# A nanobody against a BamD-like protein from Desulfuromonadales

The target was an outer membrane lipoprotein BamD-like domain-containing protein from Desulfuromonadales, possibly just one domain of it. The site comprised helical surfaces and adjoining loops, with hydrophobic side chains lying among charged ones.

Target sequence: MTIMKLFCNKSSMTLAMLTVLASLMTPPAFSYEIDESNTFIEGLAAYQQGIFSSAINILENWIKEYPDSLILDLGLYWLAQSYYQVGNQREAARYISLFFSVYPESPLIATIDHDFKNLAKRY

Starting nanobody: QVQLQESGGGLVQAGGSLRLSCAASGNTSSRRNIGWYRQAPGKEREFVAAIRGNDYTNYADSVKGRFTISRDNAKNTVYLQMNSLKPEDTAVYYCASLIELYWGQGTQVTVSS

Folding the sequences together gives this model.
Amino acid sequence: MTIMKLFCNKSSMTLAMLTVLASLMTPPAFSYEIDESNTFIEGLAAYQQGIFSSAINILENWIKEYPDSLILDLGLYWLAQSYYQVGNQREAARYISLFFSVYPESPLIATIDHDFKNLAKRY
Amino acid sequence: QVQLQESGGGLVQAGGSLRLSCAASGNTSSRRNIGWYRQAPGKEREFVAAIRGNDYTNYADSVKGRFTISRDNAKNTVYLQMNSLKPEDTAVYYCASLIELYWGQGTQVTVSS
């Protein structure tokens, strides 16, 4: 009992230090994924609240920070919608045209307003 | 920070084939969303093909059936195989992120008739 306690205490302290060092050396990919999701959710929340200038800023920064995201299609879609809502037709057309080019199979295409689709064709 | 370098351009006769390469340096742990774009003299840059991190591919209508985009993850390289080349395929070809955030310097492809 006593020897096991002493060994566990020394091993626990060494393991705690190694765990702290390993945590500091944790690959950025895990922290990157958490920040990716949180930032996207903030952008979507701004959009849903009608604060479209904030949605634009957050989502533009998001696509630049996470250009290889598995949900990049959602980022492009909601950024384009945010620009459309503020009446910035040029930027809305730019981002929705990029969305059409890269994600032509997306089911979100059916949700895009007909006038918005026509806008993309003019730019 | 990611850097892209194109290679494989050159002069080829109509009907010929060419394979372009896009080598990426930087983040080695993720599968990148990469596109090929091209710009002919006096024209706007246009989309050619894309490969996404899940290996899904798509192509501009003008190149479907002739061009194939692929990836070698071990070499961190994306390829564009161009077959049945036409004079109108003459352009500087660029690889880039899909959001056009970062670009290579371009490689010239010239298709003679």

Every structure and binding effect here came from computation, not measurement. Residues are numbered sequentially along each chain, not by an antibody scheme. Each variant was built on, and compared with, the best design so far, called the reference.

## CDR1 and the end of CDR2

S29R was far inferior to the starting design by the score. The binder's Ser29, in CDR1, had made no steady contact with the target, and the arginine variant could not be placed reliably. No lost serine contact explained this, and the replacement was dropped.

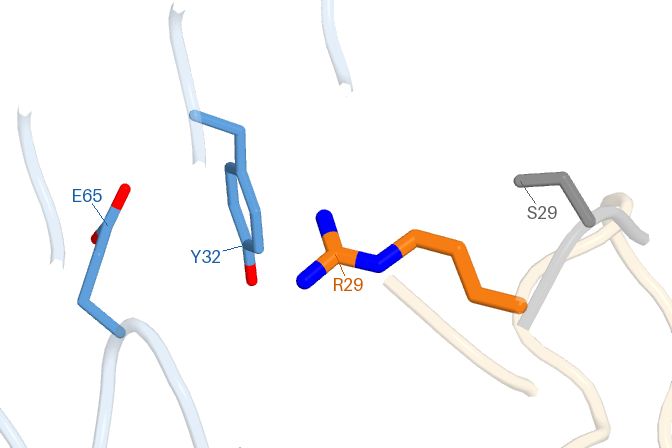
S29R laid onto the earlier pose near target Tyr32 and Glu65, with the old side chain gray, the new one orange and target residues blue. The close-ups each come from a single predicted structure, whose polar contacts are dashed; the discussion ignores those that don't recur across predictions.

N58S, in CDR2, was computed to be strongly favorable and became the reference. The asparagine had hydrogen-bonded to the backbone of target Ser101 and rested against Val102 and Pro104. Serine kept all this and added a bond to the Val102 backbone. Elsewhere, binder Ala50 now met target Val102, while binder Ile99 and Leu101 reached target Lys64 and Pro67, respectively. The shorter side chain probably allowed closer seating.

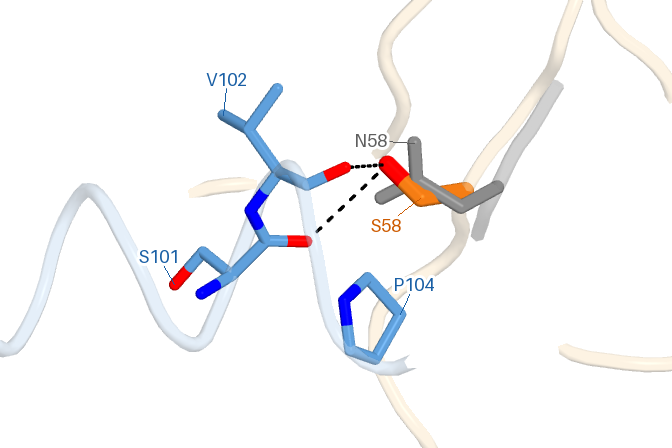
N58S with target Ser101, Val102 and Pro104.

## Around target Val102

L98F, in CDR3, was computed to be strongly unfavorable. The binder's leucine had lain against target Val102, whereas phenylalanine left the complex without a dependable model. The rigid ring may have been too bulky, and leucine stayed.

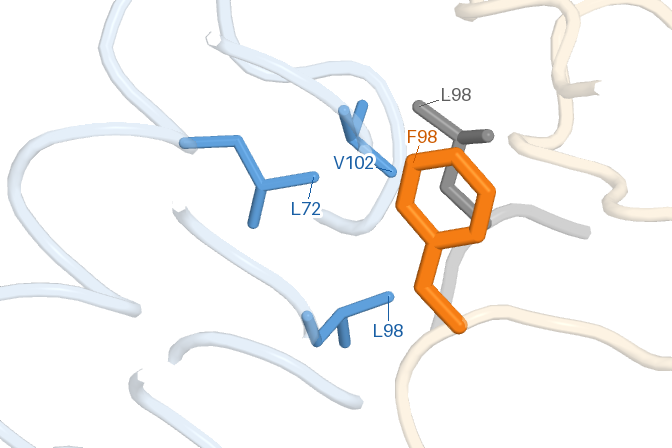
L98F with the target's Leu72, Leu98 and Val102.

S58R also scored as far inferior, and was discarded. Serine's bonds to the backbone of target Ser101 and Val102 gave way to an uncertain binding mode. Together with the asparagine result, this suggested room for only a small side chain.

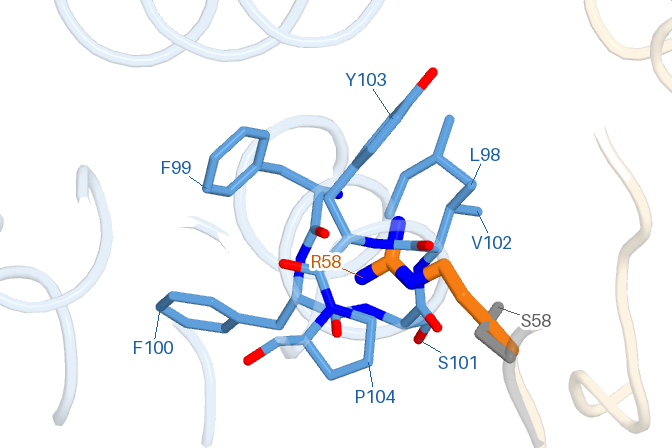
S58R laid onto the earlier pose beside target residues Leu98 through Pro104.

By the score, R52A was far inferior as well. This CDR2 arginine had hydrogen-bonded to the backbone of target Val102, packed against Val102 and Tyr103, and formed a salt bridge with Glu105. Alanine lacks both the reach and the charge for that, and no convincing complex emerged. Arginine was retained.

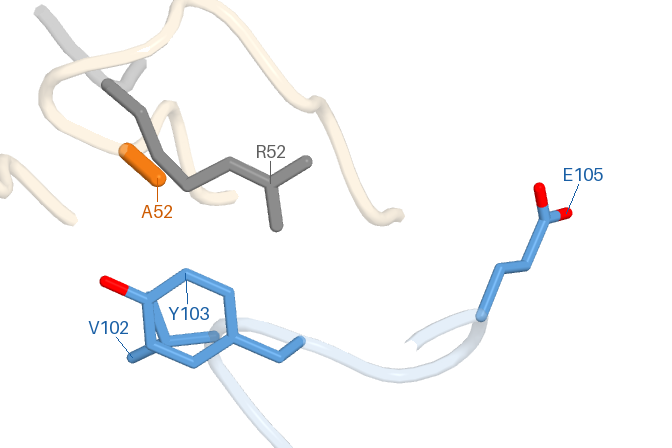
R52A with target Val102, Tyr103 and Glu105.

## CDR3 and its neighbors

Y102A was computed to be highly unfavorable and was rejected. The binder's Tyr102 had only grazed target Asp68, yet the alanine variant found no reliable orientation. So slight a contact hardly explained the loss; the ring may instead have supported CDR3 itself.

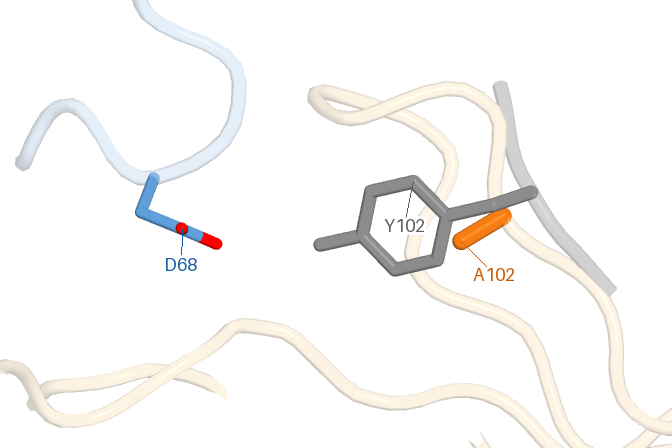
Y102A laid onto the earlier pose near target Asp68.

I99V scored level with the reference and was not adopted. The CDR3 isoleucine had rested on target Ile63, Lys64, Pro67 and Leu72, and valine kept all but Lys64. Being likewise branched at the beta carbon, it apparently covered the important part of this hydrophobic patch.

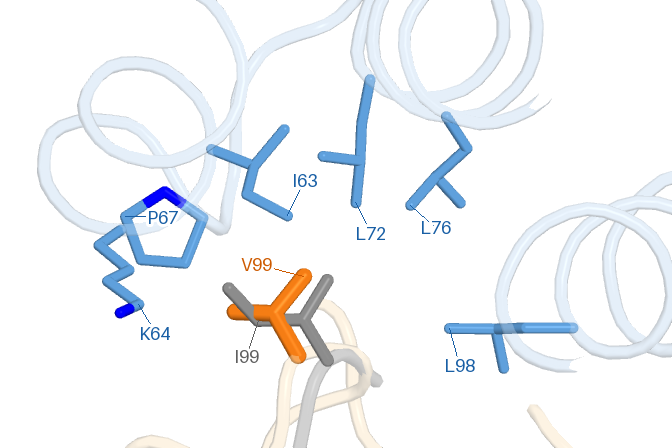
I99V with target Ile63, Lys64, Pro67, Leu72, Leu76 and Leu98.

L101A was inferior by the score. The binder's leucine had packed against target Lys64 and Pro67, while alanine merely brushed Lys64. Lysine's hydrocarbon stem and proline's ring offer nonpolar surface that a methyl group was probably too short to cover, and leucine remained.

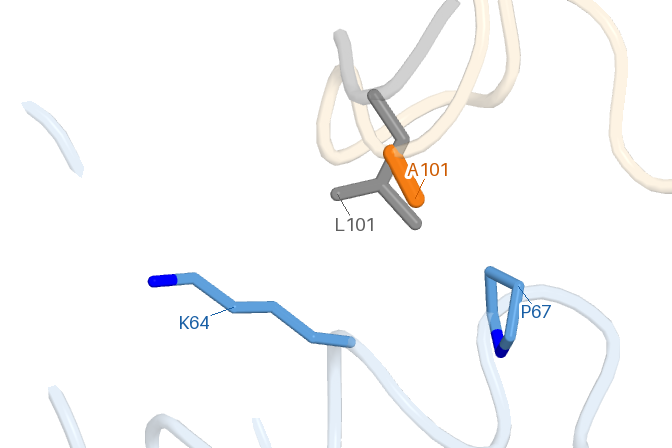
L101A with target Lys64 and Pro67.

The computed effect of R52F was strongly unfavorable, so it too was set aside. Arginine's contacts with target Val102, Tyr103 and Glu105 were replaced by no trustworthy arrangement. Phenylalanine offers bulk but neither a charge nor a side-chain hydrogen bond donor, so its failure alongside alanine pointed to arginine's polar end as important.

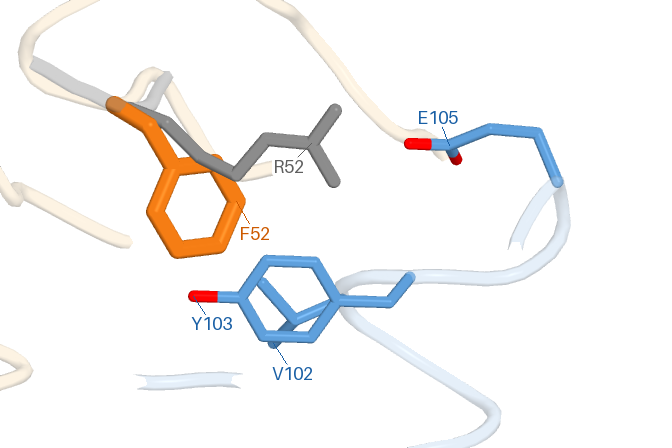
R52F laid onto the earlier pose with target Val102, Tyr103 and Glu105.

E100P, in CDR3, was far inferior by the score and went no further. The glutamate had made only marginal contact with target Arg94, but with proline the binder's position became uncertain. Proline restricts the backbone and removes its amide hydrogen, which may have distorted the loop.

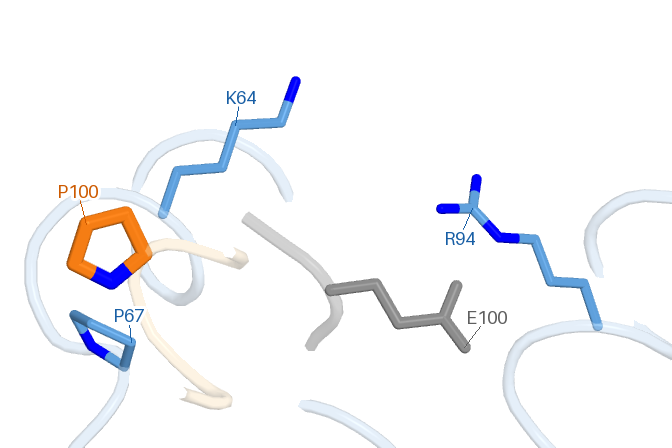
E100P laid onto the earlier pose near target Lys64, Pro67 and Arg94.

E100K was computed to be about neutral, leaving the reference unchanged. Lysine gave up the faint contact with target Arg94 and made no steady new one. Tolerance of this charge reversal suggested that proline's problem had been conformational. Binder Leu101 also lost its contacts with target Lys64 and Pro67 at no evident cost, so those contacts alone may not have explained the L101A result.

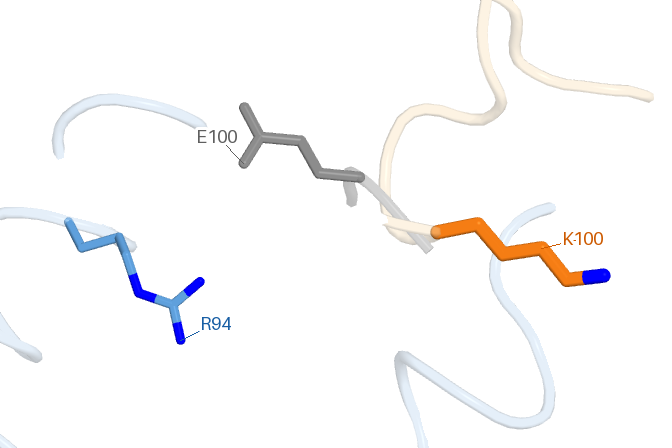
E100K with target Arg94.

L98I was superior by the score and joined N58S in the reference. Isoleucine packed against target Val102 just as leucine had, so the contacts did not explain the gain. Branching nearer the backbone may have improved the fit or steadied CDR3 without adding the bulk of phenylalanine.

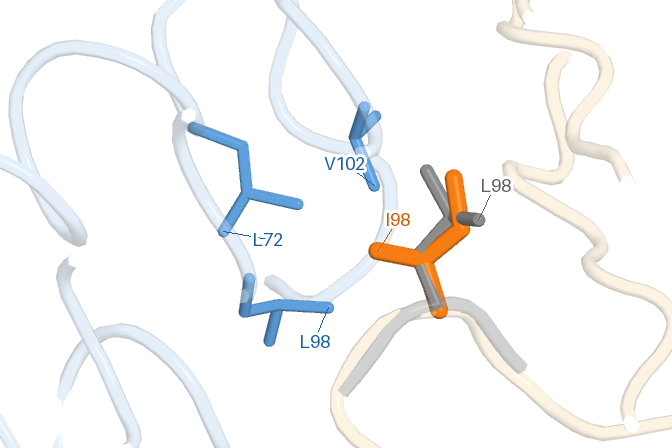
L98I with the target's Leu72, Leu98 and Val102.

## The Pro67 loop and adjoining hydrophobic surface

N33L, in CDR1, was computed to be strongly unfavorable and was not kept. The asparagine had hydrogen-bonded to the backbone of target Pro67, with a further backbone bond to Asp68. Leucine instead met target Val102 as the binder shifted. Binder Ile98 moved from Val102 to the target's Leu98, binder Ile99 lost Pro67 and Leu72, and binder Leu101 reached Arg94. The asparagine had probably held the interface in register through polar bonding that leucine could not reproduce.

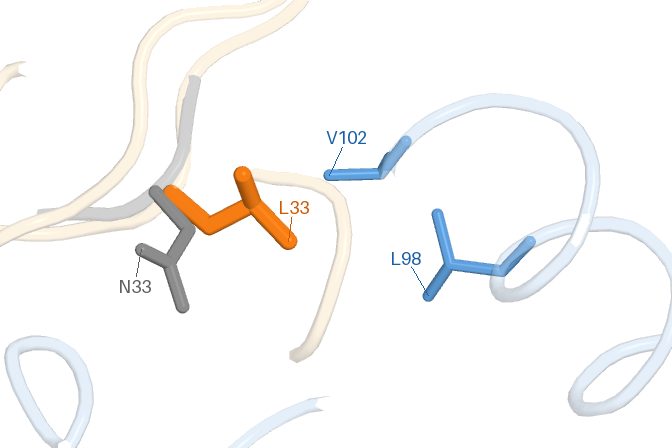
N33L with target Leu98 and Val102, the old binder laid onto the new pose.

I99L came out inferior by the score, and isoleucine stayed. Leucine preserved the contacts with target Ile63, Pro67 and Leu72 and added Leu76, while binder Ile98 gained Leu72. More contact thus did not mean a better design. Since valine had been tolerated, beta branching may have mattered more than reach.

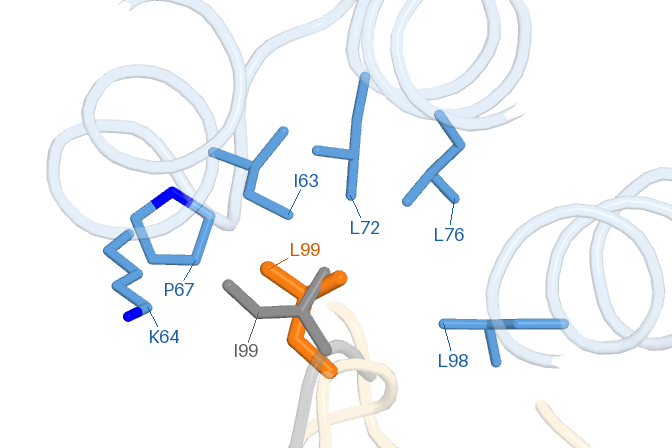
I99L with target Ile63, Lys64, Pro67, Leu72, Leu76 and Leu98.

S29R, now on the reference carrying N58S+L98I, was computed to be roughly neutral and was not carried forward. Where serine had no steady partner, arginine lay against target Tyr32, and binder Ser30, Arg31 and Arg32 gained backbone hydrogen bonds to target Asp68. These brought no net benefit. The contrast with the earlier S29R variant suggested that its effect depended on the rest of the binder.

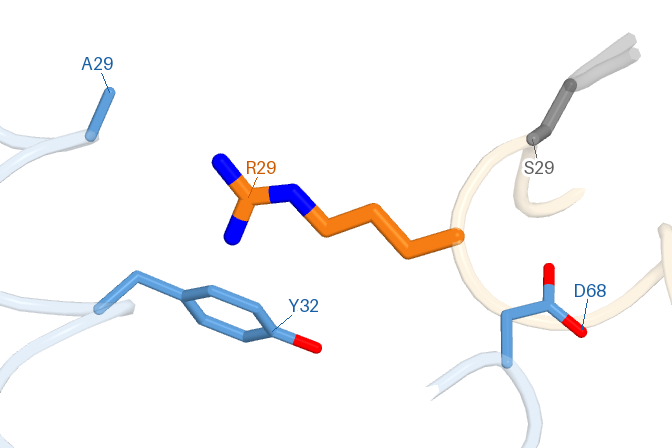
S29R with target Ala29, Tyr32 and Asp68, the old binder laid onto the new pose.

A50F, in CDR2, was far inferior by the score and was dropped. Both side chains touched target Val102, but with phenylalanine, binder Ser58 lost its bond to the Val102 backbone and binder Ile99 lost Pro67 and Leu72. New contacts from binder Asn33 to Leu72, and from binder Ile98 to Leu72 and Leu76, did not compensate. The ring probably wedged into a closely fitted region.

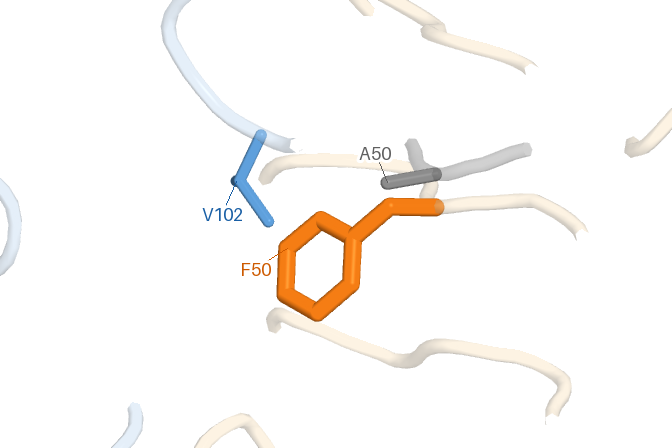
A50F with target Val102.

I99A was computed to be unfavorable, so the reference stood. Of isoleucine's target partners, alanine kept Ile63 but lost Pro67 and Leu72. Binder Asn33 gained target Leu72 and binder Tyr37 gained target Leu98, yet the patch was apparently left underfilled.

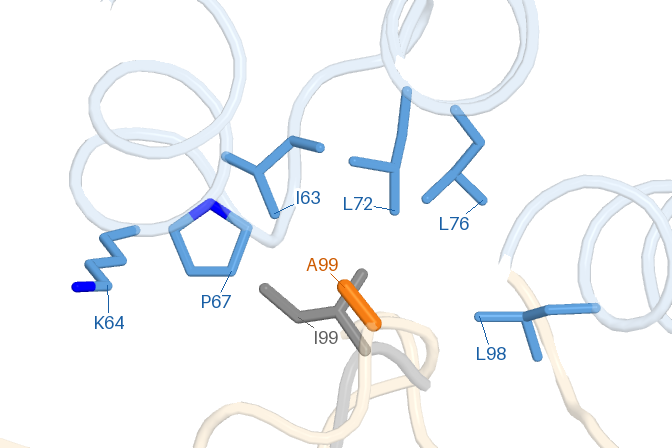
I99A with target Ile63, Lys64, Pro67, Leu72, Leu76 and Leu98.

## The interface as a whole

The best design was N58S+L98I, far superior to the start by the score, although its modelled interface was only moderately certain.

Final nanobody: QVQLQESGGGLVQAGGSLRLSCAASGNTSSRRNIGWYRQAPGKEREFVAAIRGNDYTSYADSVKGRFTISRDNAKNTVYLQMNSLKPEDTAVYYCASIIELYWGQGTQVTVSS

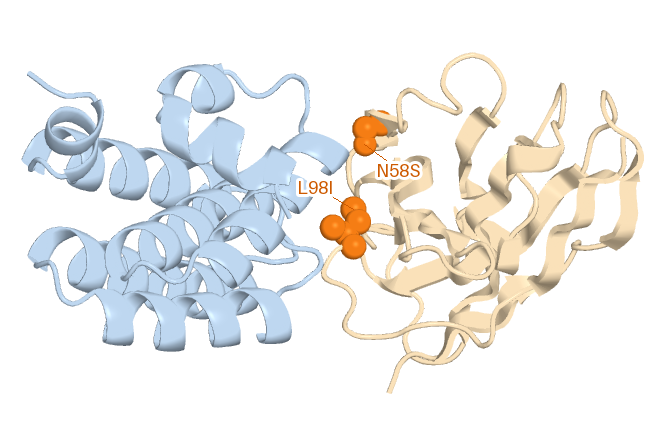
The final complex, with the target pale blue, the binder pale orange and the side chains that differ from the start as orange spheres.

The predictions favored a close fit around target Val102: small alanine at binder position 50, small hydrogen-bonding serine at 58, and isoleucine at 98. They also favored two polar anchors on the binder, Arg52 for the target's Val102 backbone and Glu105, and Asn33 for its Pro67–Asp68 loop. The target's Ile63, Pro67 and Leu72 were best matched by beta-branched isoleucine or valine at binder position 99. Leucine at binder position 101 and tyrosine at 102 were both preferred to alanine. Binder Glu100 formed a salt bridge with target Arg94 in the final model, though its charge had seemed dispensable in an earlier background.

The predictions argued against bulk at binder positions 50, 58 and 98, nonpolar replacements at 33 and 52, leucine or alanine at 99, and proline at 100. Side chains that preserved the seating of the whole interface were favored over those that simply added contacts.